Biochemist: What surface does the binder cover on this bacterial DUF4160 domain-containing protein?

The target sequence is MPTICQFHGIIIVMYLRNKEHNPPHVHAITQDFEAPFLLATGEIMEGVFPPKAKTMVKKFILKYQRELEEMWETEHYKKLPLID

The starting design, an 84-residue minibinder, is NFDGLTAEEALERIAREFERVKRRRGGRLSEEDRRYFFAEIRKVIRAFGLSWREIARFAPRVRDPEFREMLEIMARIKESNANQ

Folding the sequences together gives this model.
Amino acid sequence: MPTICQFHGIIIVMYLRNKEHNPPHVHAITQDFEAPFLLATGEIMEGVFPPKAKTMVKKFILKYQRELEEMWETEHYKKLPLID
Amino acid sequence: NFDGLTAEEALERIAREFERVKRRRGGRLSEEDRRYFFAEIRKVIRAFGLSWREIARFAPRVRDPEFREMLEIMARIKESNANQ
């Protein structure tokens, strides 16, 4: 599973072969939590995630939304820069 | 339940379960399966207070490259938190 970015104890990954069953999304993984986040809005799709980490994930998604949507559609993954 | 196990024994049990589930799925885990095993790894890390160095030391002993990568991801997250 490709790692897209790592920042502030969060790793962003995109799971392969899931696009037929879910809208475009990434997973954010921390020491204690993992949750899917919608590319279109940067919002958590389900589960529990710390409020500060949710804000950081949303900021990342909105900043790189176009690149993330392209990766989802083409399945050509690349690492993205840190947002700070 | 990890009562009576060392951290290494607990991780080996999860690694064997991972391989068993992967075989049952025809060699490909679902997104839900991967989230489950990340959660199991996090439970072991929490129960035994594992450092990122301890996780990284164990990871090469895992036969399945996907499970090894999952351990390495968790080690990177923990290392990032330790360096903040």

Structural biologist: It covers several strands and their adjoining loops. The binder's helix 2 runs from the target's Tyr15 and His27 across to Asp32, while helix 4 lies over the target's Ile11, Ile29 and Gln31. Every structure and outcome here is a computer prediction, not a measurement.

Biochemist: Would R76E hurt the binder's grip on the target?

Structural biologist: Yes, it is predicted to weaken binding. Arg76 in helix 4 rests against the target's Ile11, whereas the shorter glutamate only grazes Ile11 and Gln6.

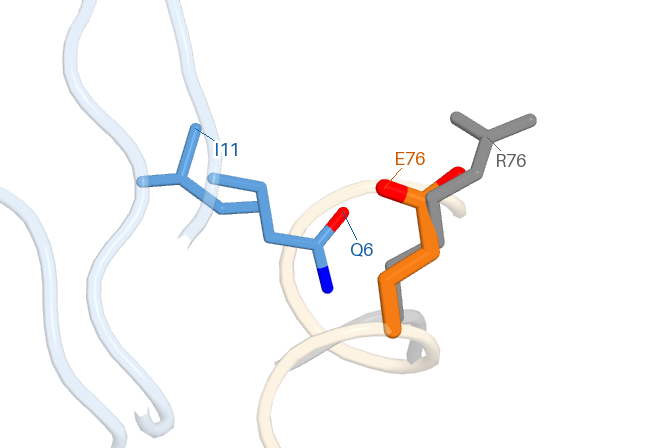
R76E near the target's Gln6 and Ile11, with the old side chain gray, the new one orange and target residues blue. These views use one predicted model apiece and draw its polar contacts as dashes; the discussion ignores those that don't recur across predictions.

Biochemist: What would you expect from R42Y?

Structural biologist: Probably much weaker binding. Arg42 in helix 2 lies against the target's Asp32. With tyrosine there is no reliable binding pose, perhaps because a rigid ring fits that loop poorly.

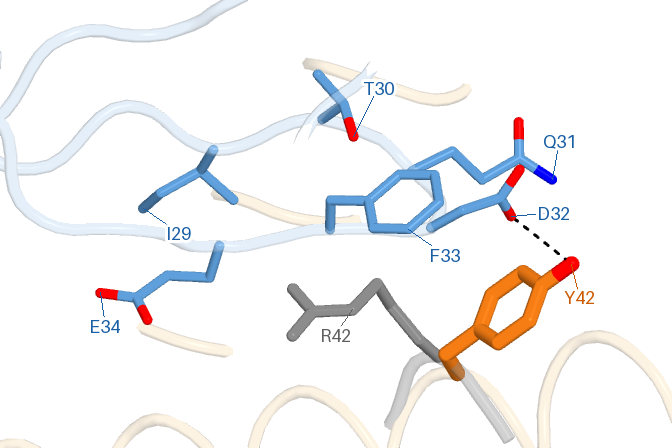
R42Y beside target residues Ile29 through Glu34.

Biochemist: Are E31D and Q84Y together likely to make the binder stickier?

Structural biologist: No, likely less sticky, with an uncertain pose. The binder's Glu31, in helix 2, hydrogen-bonds to the target's Asn18, His25 and His27, and aspartate may be too short for that. But the terminal Gln84, which skims the target's His8, changes too, so the cause is unclear.

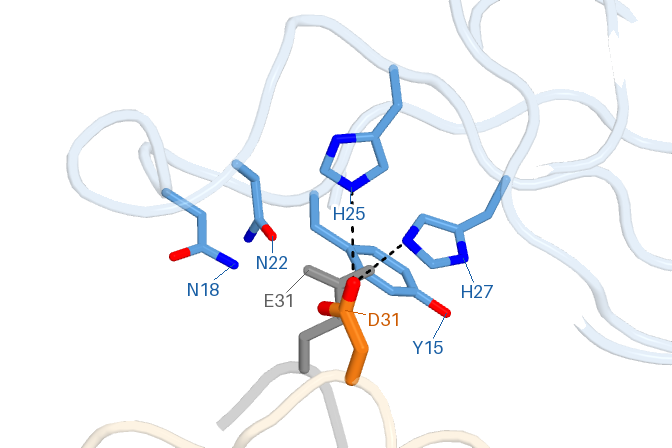
E31D near the target's Tyr15, Asn18, His25 and His27.

Biochemist: A colleague thinks R46D binds more poorly than the best design so far. Is that so?

Structural biologist: Yes, the prediction agrees. The binder's Arg46, in helix 2, forms a salt bridge with the target's Asp32. Aspartate puts two negative charges close together instead.

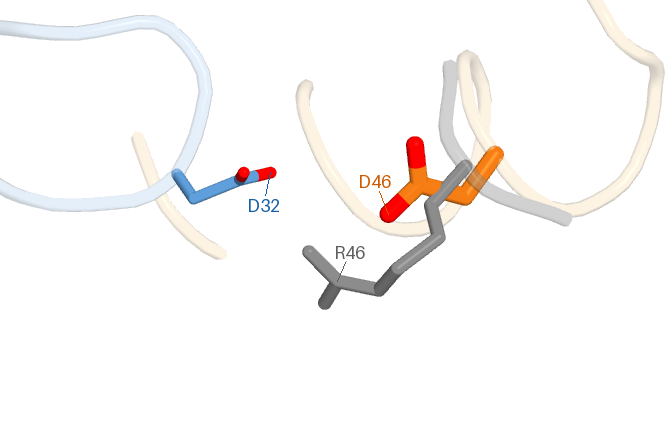
R46D beside the target's Asp32.

Biochemist: Would M74I loosen the grip?

Structural biologist: Yes, modelled binding weakens. Met74 in helix 4 touches the target's Gln31, while the shorter, branched isoleucine makes no lasting contact. The binder's Arg42 gains hydrogen bonds to the target backbone, but it also does so with R76E and R46D, so these say little about this mutation.

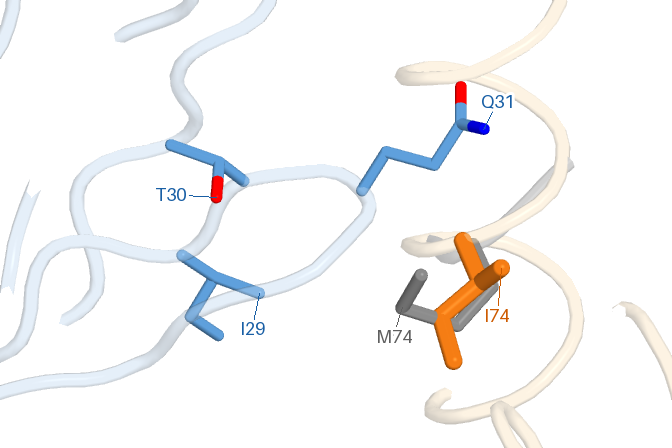
M74I near the target's Ile29, Thr30 and Gln31.

Biochemist: What should R42N with I77Y do to binding?

Structural biologist: Probably weaken it greatly, and no dependable pose emerges. Ile77 in helix 4 nestles among the target's Ile11, Ile29, Thr30 and Gln31, where tyrosine may be too bulky. Asparagine also shortens the binder's reach toward the target's Asp32, so either mutation could be responsible.

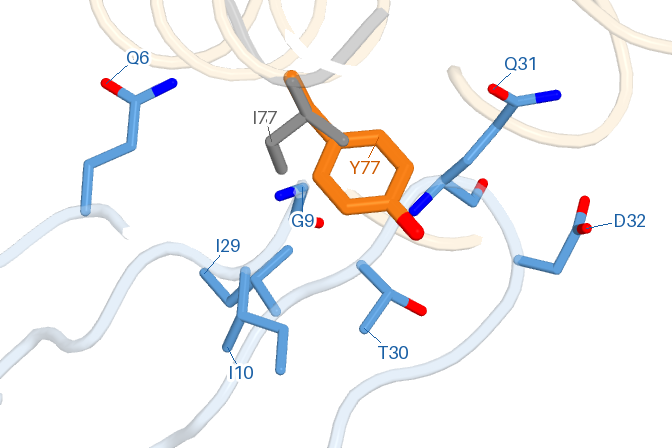
I77Y, laid onto the earlier design's pose, near the target's Gln6, Ile29, Thr30 and Gln31.

Biochemist: Is E31Y likely to be stickier?

Structural biologist: No, likely far less sticky, without a convincing pose. A bulky, neutral ring presumably cannot reproduce glutamate's hydrogen bonds to the target's histidines.

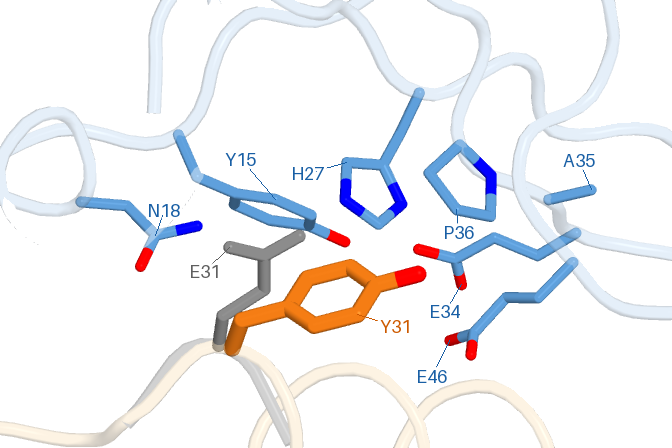
E31Y, laid onto the earlier design's pose, near the target's Tyr15, Asn18 and His27.

Biochemist: Is it true that E31Q with R35K binds more poorly?

Structural biologist: Yes, as modelled, and its placement is doubtful. Glutamine keeps the shape of the binder's Glu31 but drops its charge. Arg35 in helix 2 touches the target's His27 and Glu34 and pairs with its Glu46, which lysine may not match. The two effects cannot be separated.

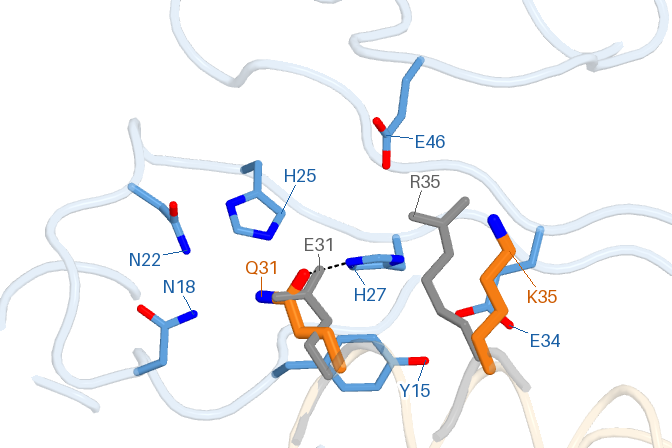
E31Q and R35K near the target's His25, His27, Glu34 and Glu46.

Biochemist: Would E31L hurt the grip?

Structural biologist: Yes, predicted binding falls sharply and no pose is trustworthy. Leucine's side chain cannot form hydrogen bonds, which suggests that nonpolar contact alone is not enough beside the target's His25 and His27.

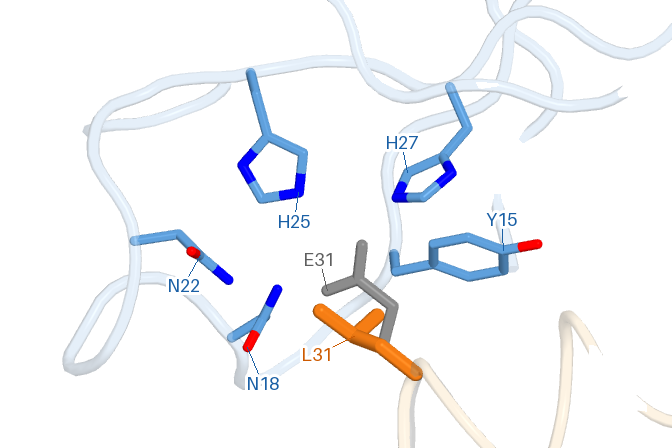
E31L, laid onto the earlier design's pose, near the target's Tyr15, Asn18, His25 and His27.

Biochemist: What do you expect of E69L with R76W?

Structural biologist: Probably weaker binding. In helix 4, Leu69 settles against the target's Met1, which glutamate only brushes, and Trp76 keeps the contact with the target's Ile11. The binder's Arg35 loses touch with the target's His27, but the contacts do not clearly explain the decline.

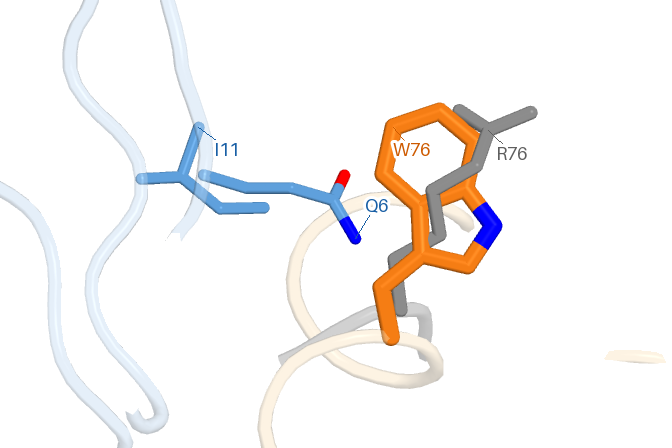
R76W near the target's Gln6 and Ile11.

Biochemist: Is R28E with R35H likely to be stickier?

Structural biologist: Yes, likely stickier, and it becomes the best design so far. The binder's loop residue Arg28 sits near the target's Arg17, and glutamate turns that repulsion into a salt bridge. The binder's His35 gives up the bridge to the target's Glu46 but hydrogen-bonds to its Glu34, while the binder's Ser80 loses a bond to the target backbone. Charge matching is a plausible cause, though neither mutation is isolated. Both carry forward.

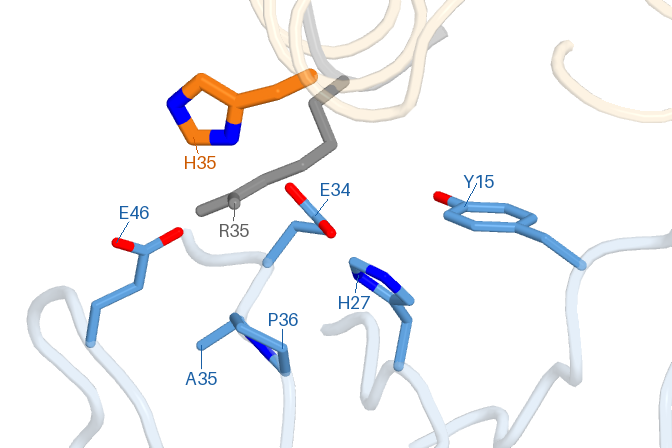
R35H near the target's His27, Glu34 and Glu46.

Biochemist: Does R42Y with N81T bind more poorly than that design?

Structural biologist: Yes, far more poorly in the prediction, with no settled pose. The binder's Arg42 now bonds to the backbone of the target's Thr30, Gln31 and Phe33, and Asn81 in helix 4 bonds to the target's Gln31. Both are replaced, although R42Y alone already fares badly in the starting design.

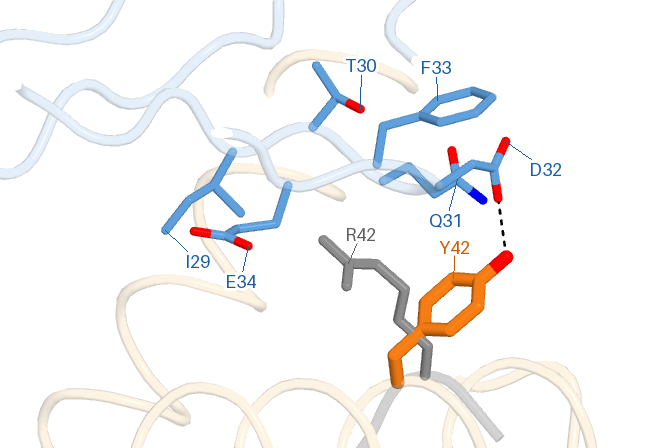
R42Y beside target residues Ile29 through Glu34.

Biochemist: Would R34P with R76E hurt the grip?

Structural biologist: Yes, a large loss is predicted, despite new contacts with the target's Arg17. The binder's Pro34 still touches the target's Tyr15, as arginine does, but the binder's Glu31 no longer does, so proline may distort helix 2. Glu76 keeps the target's Ile11 but lacks the hydrogen bond Arg76 now makes to its Thr3. Both may contribute.

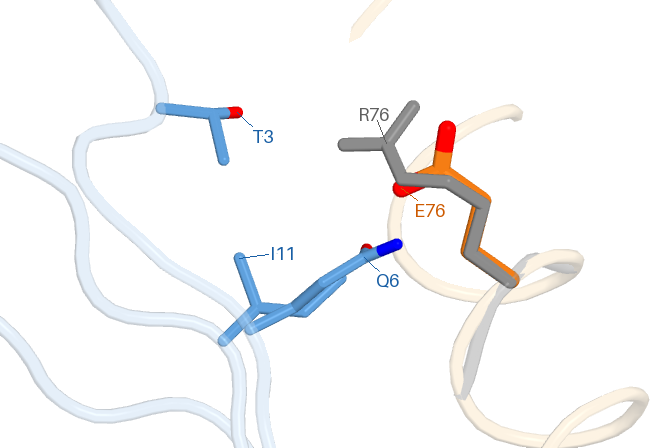
R76E near the target's Thr3, Gln6 and Ile11.

Biochemist: What would E31R with N81D do?

Structural biologist: Probably weaken binding greatly, leaving the pose unresolved. Arginine puts a long, positive side chain where glutamate bonds to the target's histidines, and aspartate alters the binder's partner for the target's Gln31. The result fits the other substitutions of the binder's Glu31, but N81D may matter too.

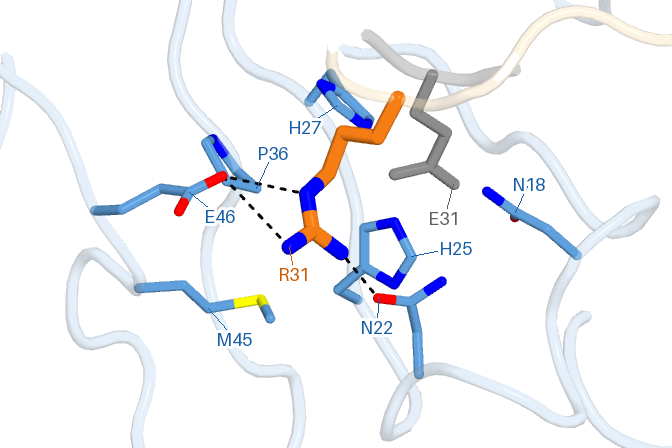
E31R near the target's Asn18, His25, His27 and Glu46.

Biochemist: Is R42Y alone likely to make the best design so far stickier?

Structural biologist: No, likely far less sticky, again lacking a credible pose. So N81T is not needed for such a drop. Tyrosine seems unable to lie along the target's loop from Gln31 to Phe33 as arginine does.

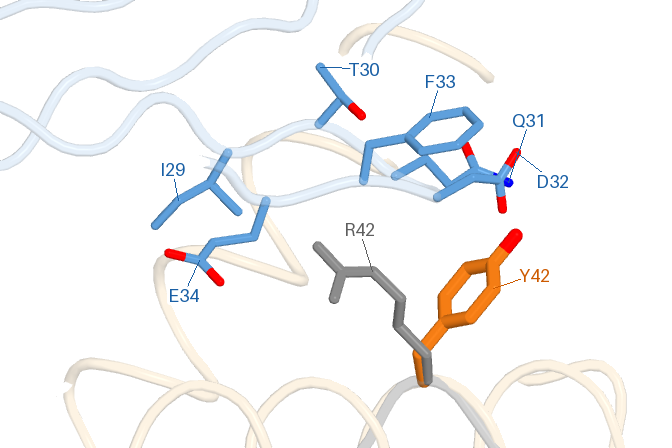
R42Y, laid onto the earlier design's pose, beside target residues Ile29 through Glu34.

Biochemist: Is my colleague right that E32K with F38W binds more poorly?

Structural biologist: No, it is predicted to bind far more strongly, and both mutations enter the best design so far. In helix 2, Phe38 touches the target's Met1 and Ile29. Tryptophan keeps Ile29, reaches Glu34 and hydrogen-bonds to Tyr15, which phenylalanine's ring cannot do. The binder's Glu66 picks up the target's Met1, while Arg42 loses its earlier backbone bonds. The binder's position 32 makes no persistent contact either way, so tryptophan is the likelier cause, though it is not isolated.

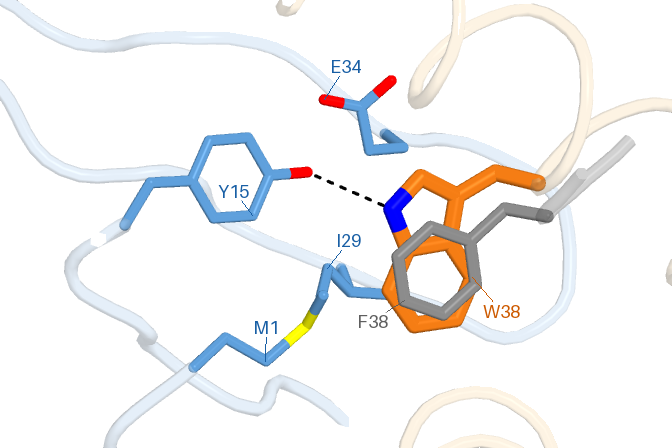
F38W among the target's Met1, Tyr15, Ile29 and Glu34.

Biochemist: Would R76E hurt the grip of this design?

Structural biologist: Yes, predicted binding weakens. Both side chains touch the target's Ile11 here, so the contacts offer no explanation.

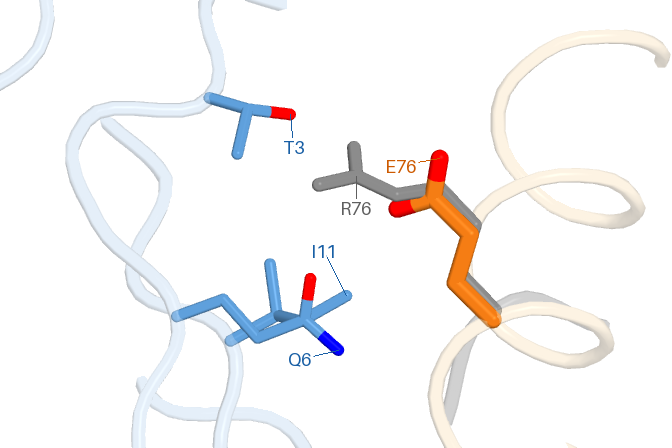
R76E near the target's Thr3, Gln6 and Ile11.

Biochemist: What do you expect from M74R with K78L?

Structural biologist: Probably much weaker binding, with no reliable pose. In helix 4, Met74 now only skims target residues Ile29 through Gln31, and Lys78 leans on that Gln31. Adding charge at one position and removing it at the other may upset the fit, but their shares are unknown.

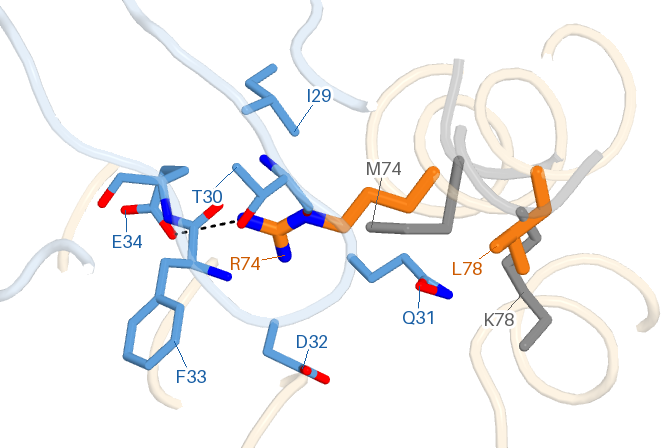
M74R and K78L beside target residues Ile29 through Glu34.

Biochemist: Is R42M likely to be stickier?

Structural biologist: Yes, likely stickier, and it is kept. Methionine preserves arginine's packing against the target's Gln31, Asp32 and Phe33, while giving up a hydrogen bond to the backbone of Asp32. Given how tyrosine fares, a long, flexible side chain seems to matter more here than positive charge.

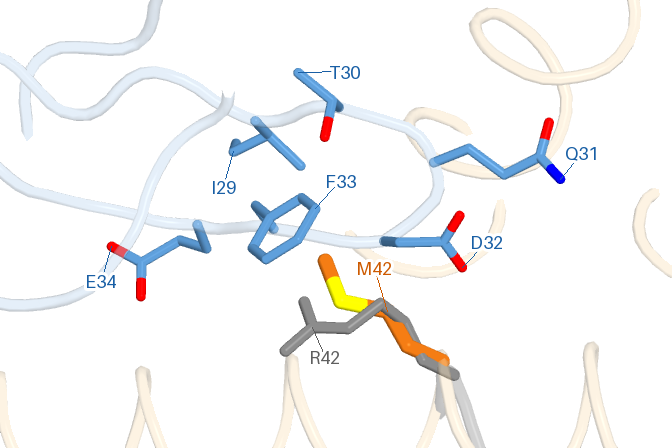
R42M beside target residues Ile29 through Glu34.

Biochemist: Which design is best overall?

Structural biologist: The one carrying R28E, E32K, R35H, F38W and R42M. It is predicted to bind far better than the starting design, with a confidently modelled interface.

Its sequence is NFDGLTAEEALERIAREFERVKRRRGGELSEKDRHYFWAEIMKVIRAFGLSWREIARFAPRVRDPEFREMLEIMARIKESNANQ

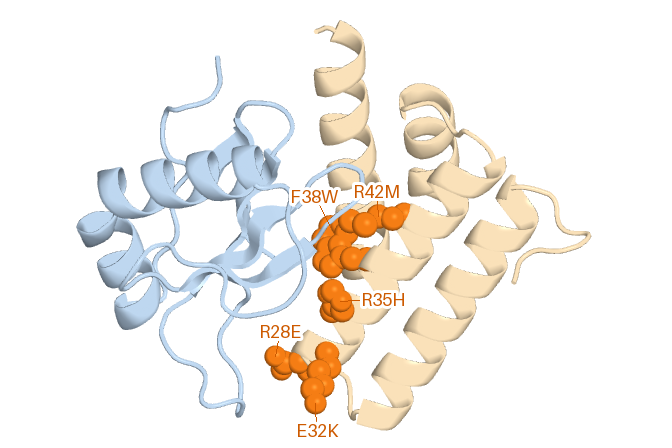
The final complex, with the target pale blue, the binder pale orange and side chains that differ from the start as orange spheres.

Biochemist: So what does this target want from a binder?

Structural biologist: Along helix 2, the predictions favor Glu31 bonding to the target's His25 and His27, flexible Met42 along its loop, and positive Arg46 opposite its Asp32. They also favor two pairs, each assessed only jointly. One is Trp38, spanning the target's Tyr15 and Ile29, with Lys32. The other is His35, bonding to the target's Glu34, with Glu28, which in the final model bonds to the target's Asn18.

Along helix 4, the favored design keeps nonpolar Ile73 and Ile77 and the long Arg76 over the target's Ile11, with Met74, Lys78 and the hydrogen-bonding Asn81 around its Gln31.

In the binder, the predictions argue against replacing Glu31, and against tyrosine at 42, aspartate at 46, isoleucine at 74 and glutamate at 76. Proline at 34 and tyrosine at 77 are also suspect, though each appears only alongside another mutation.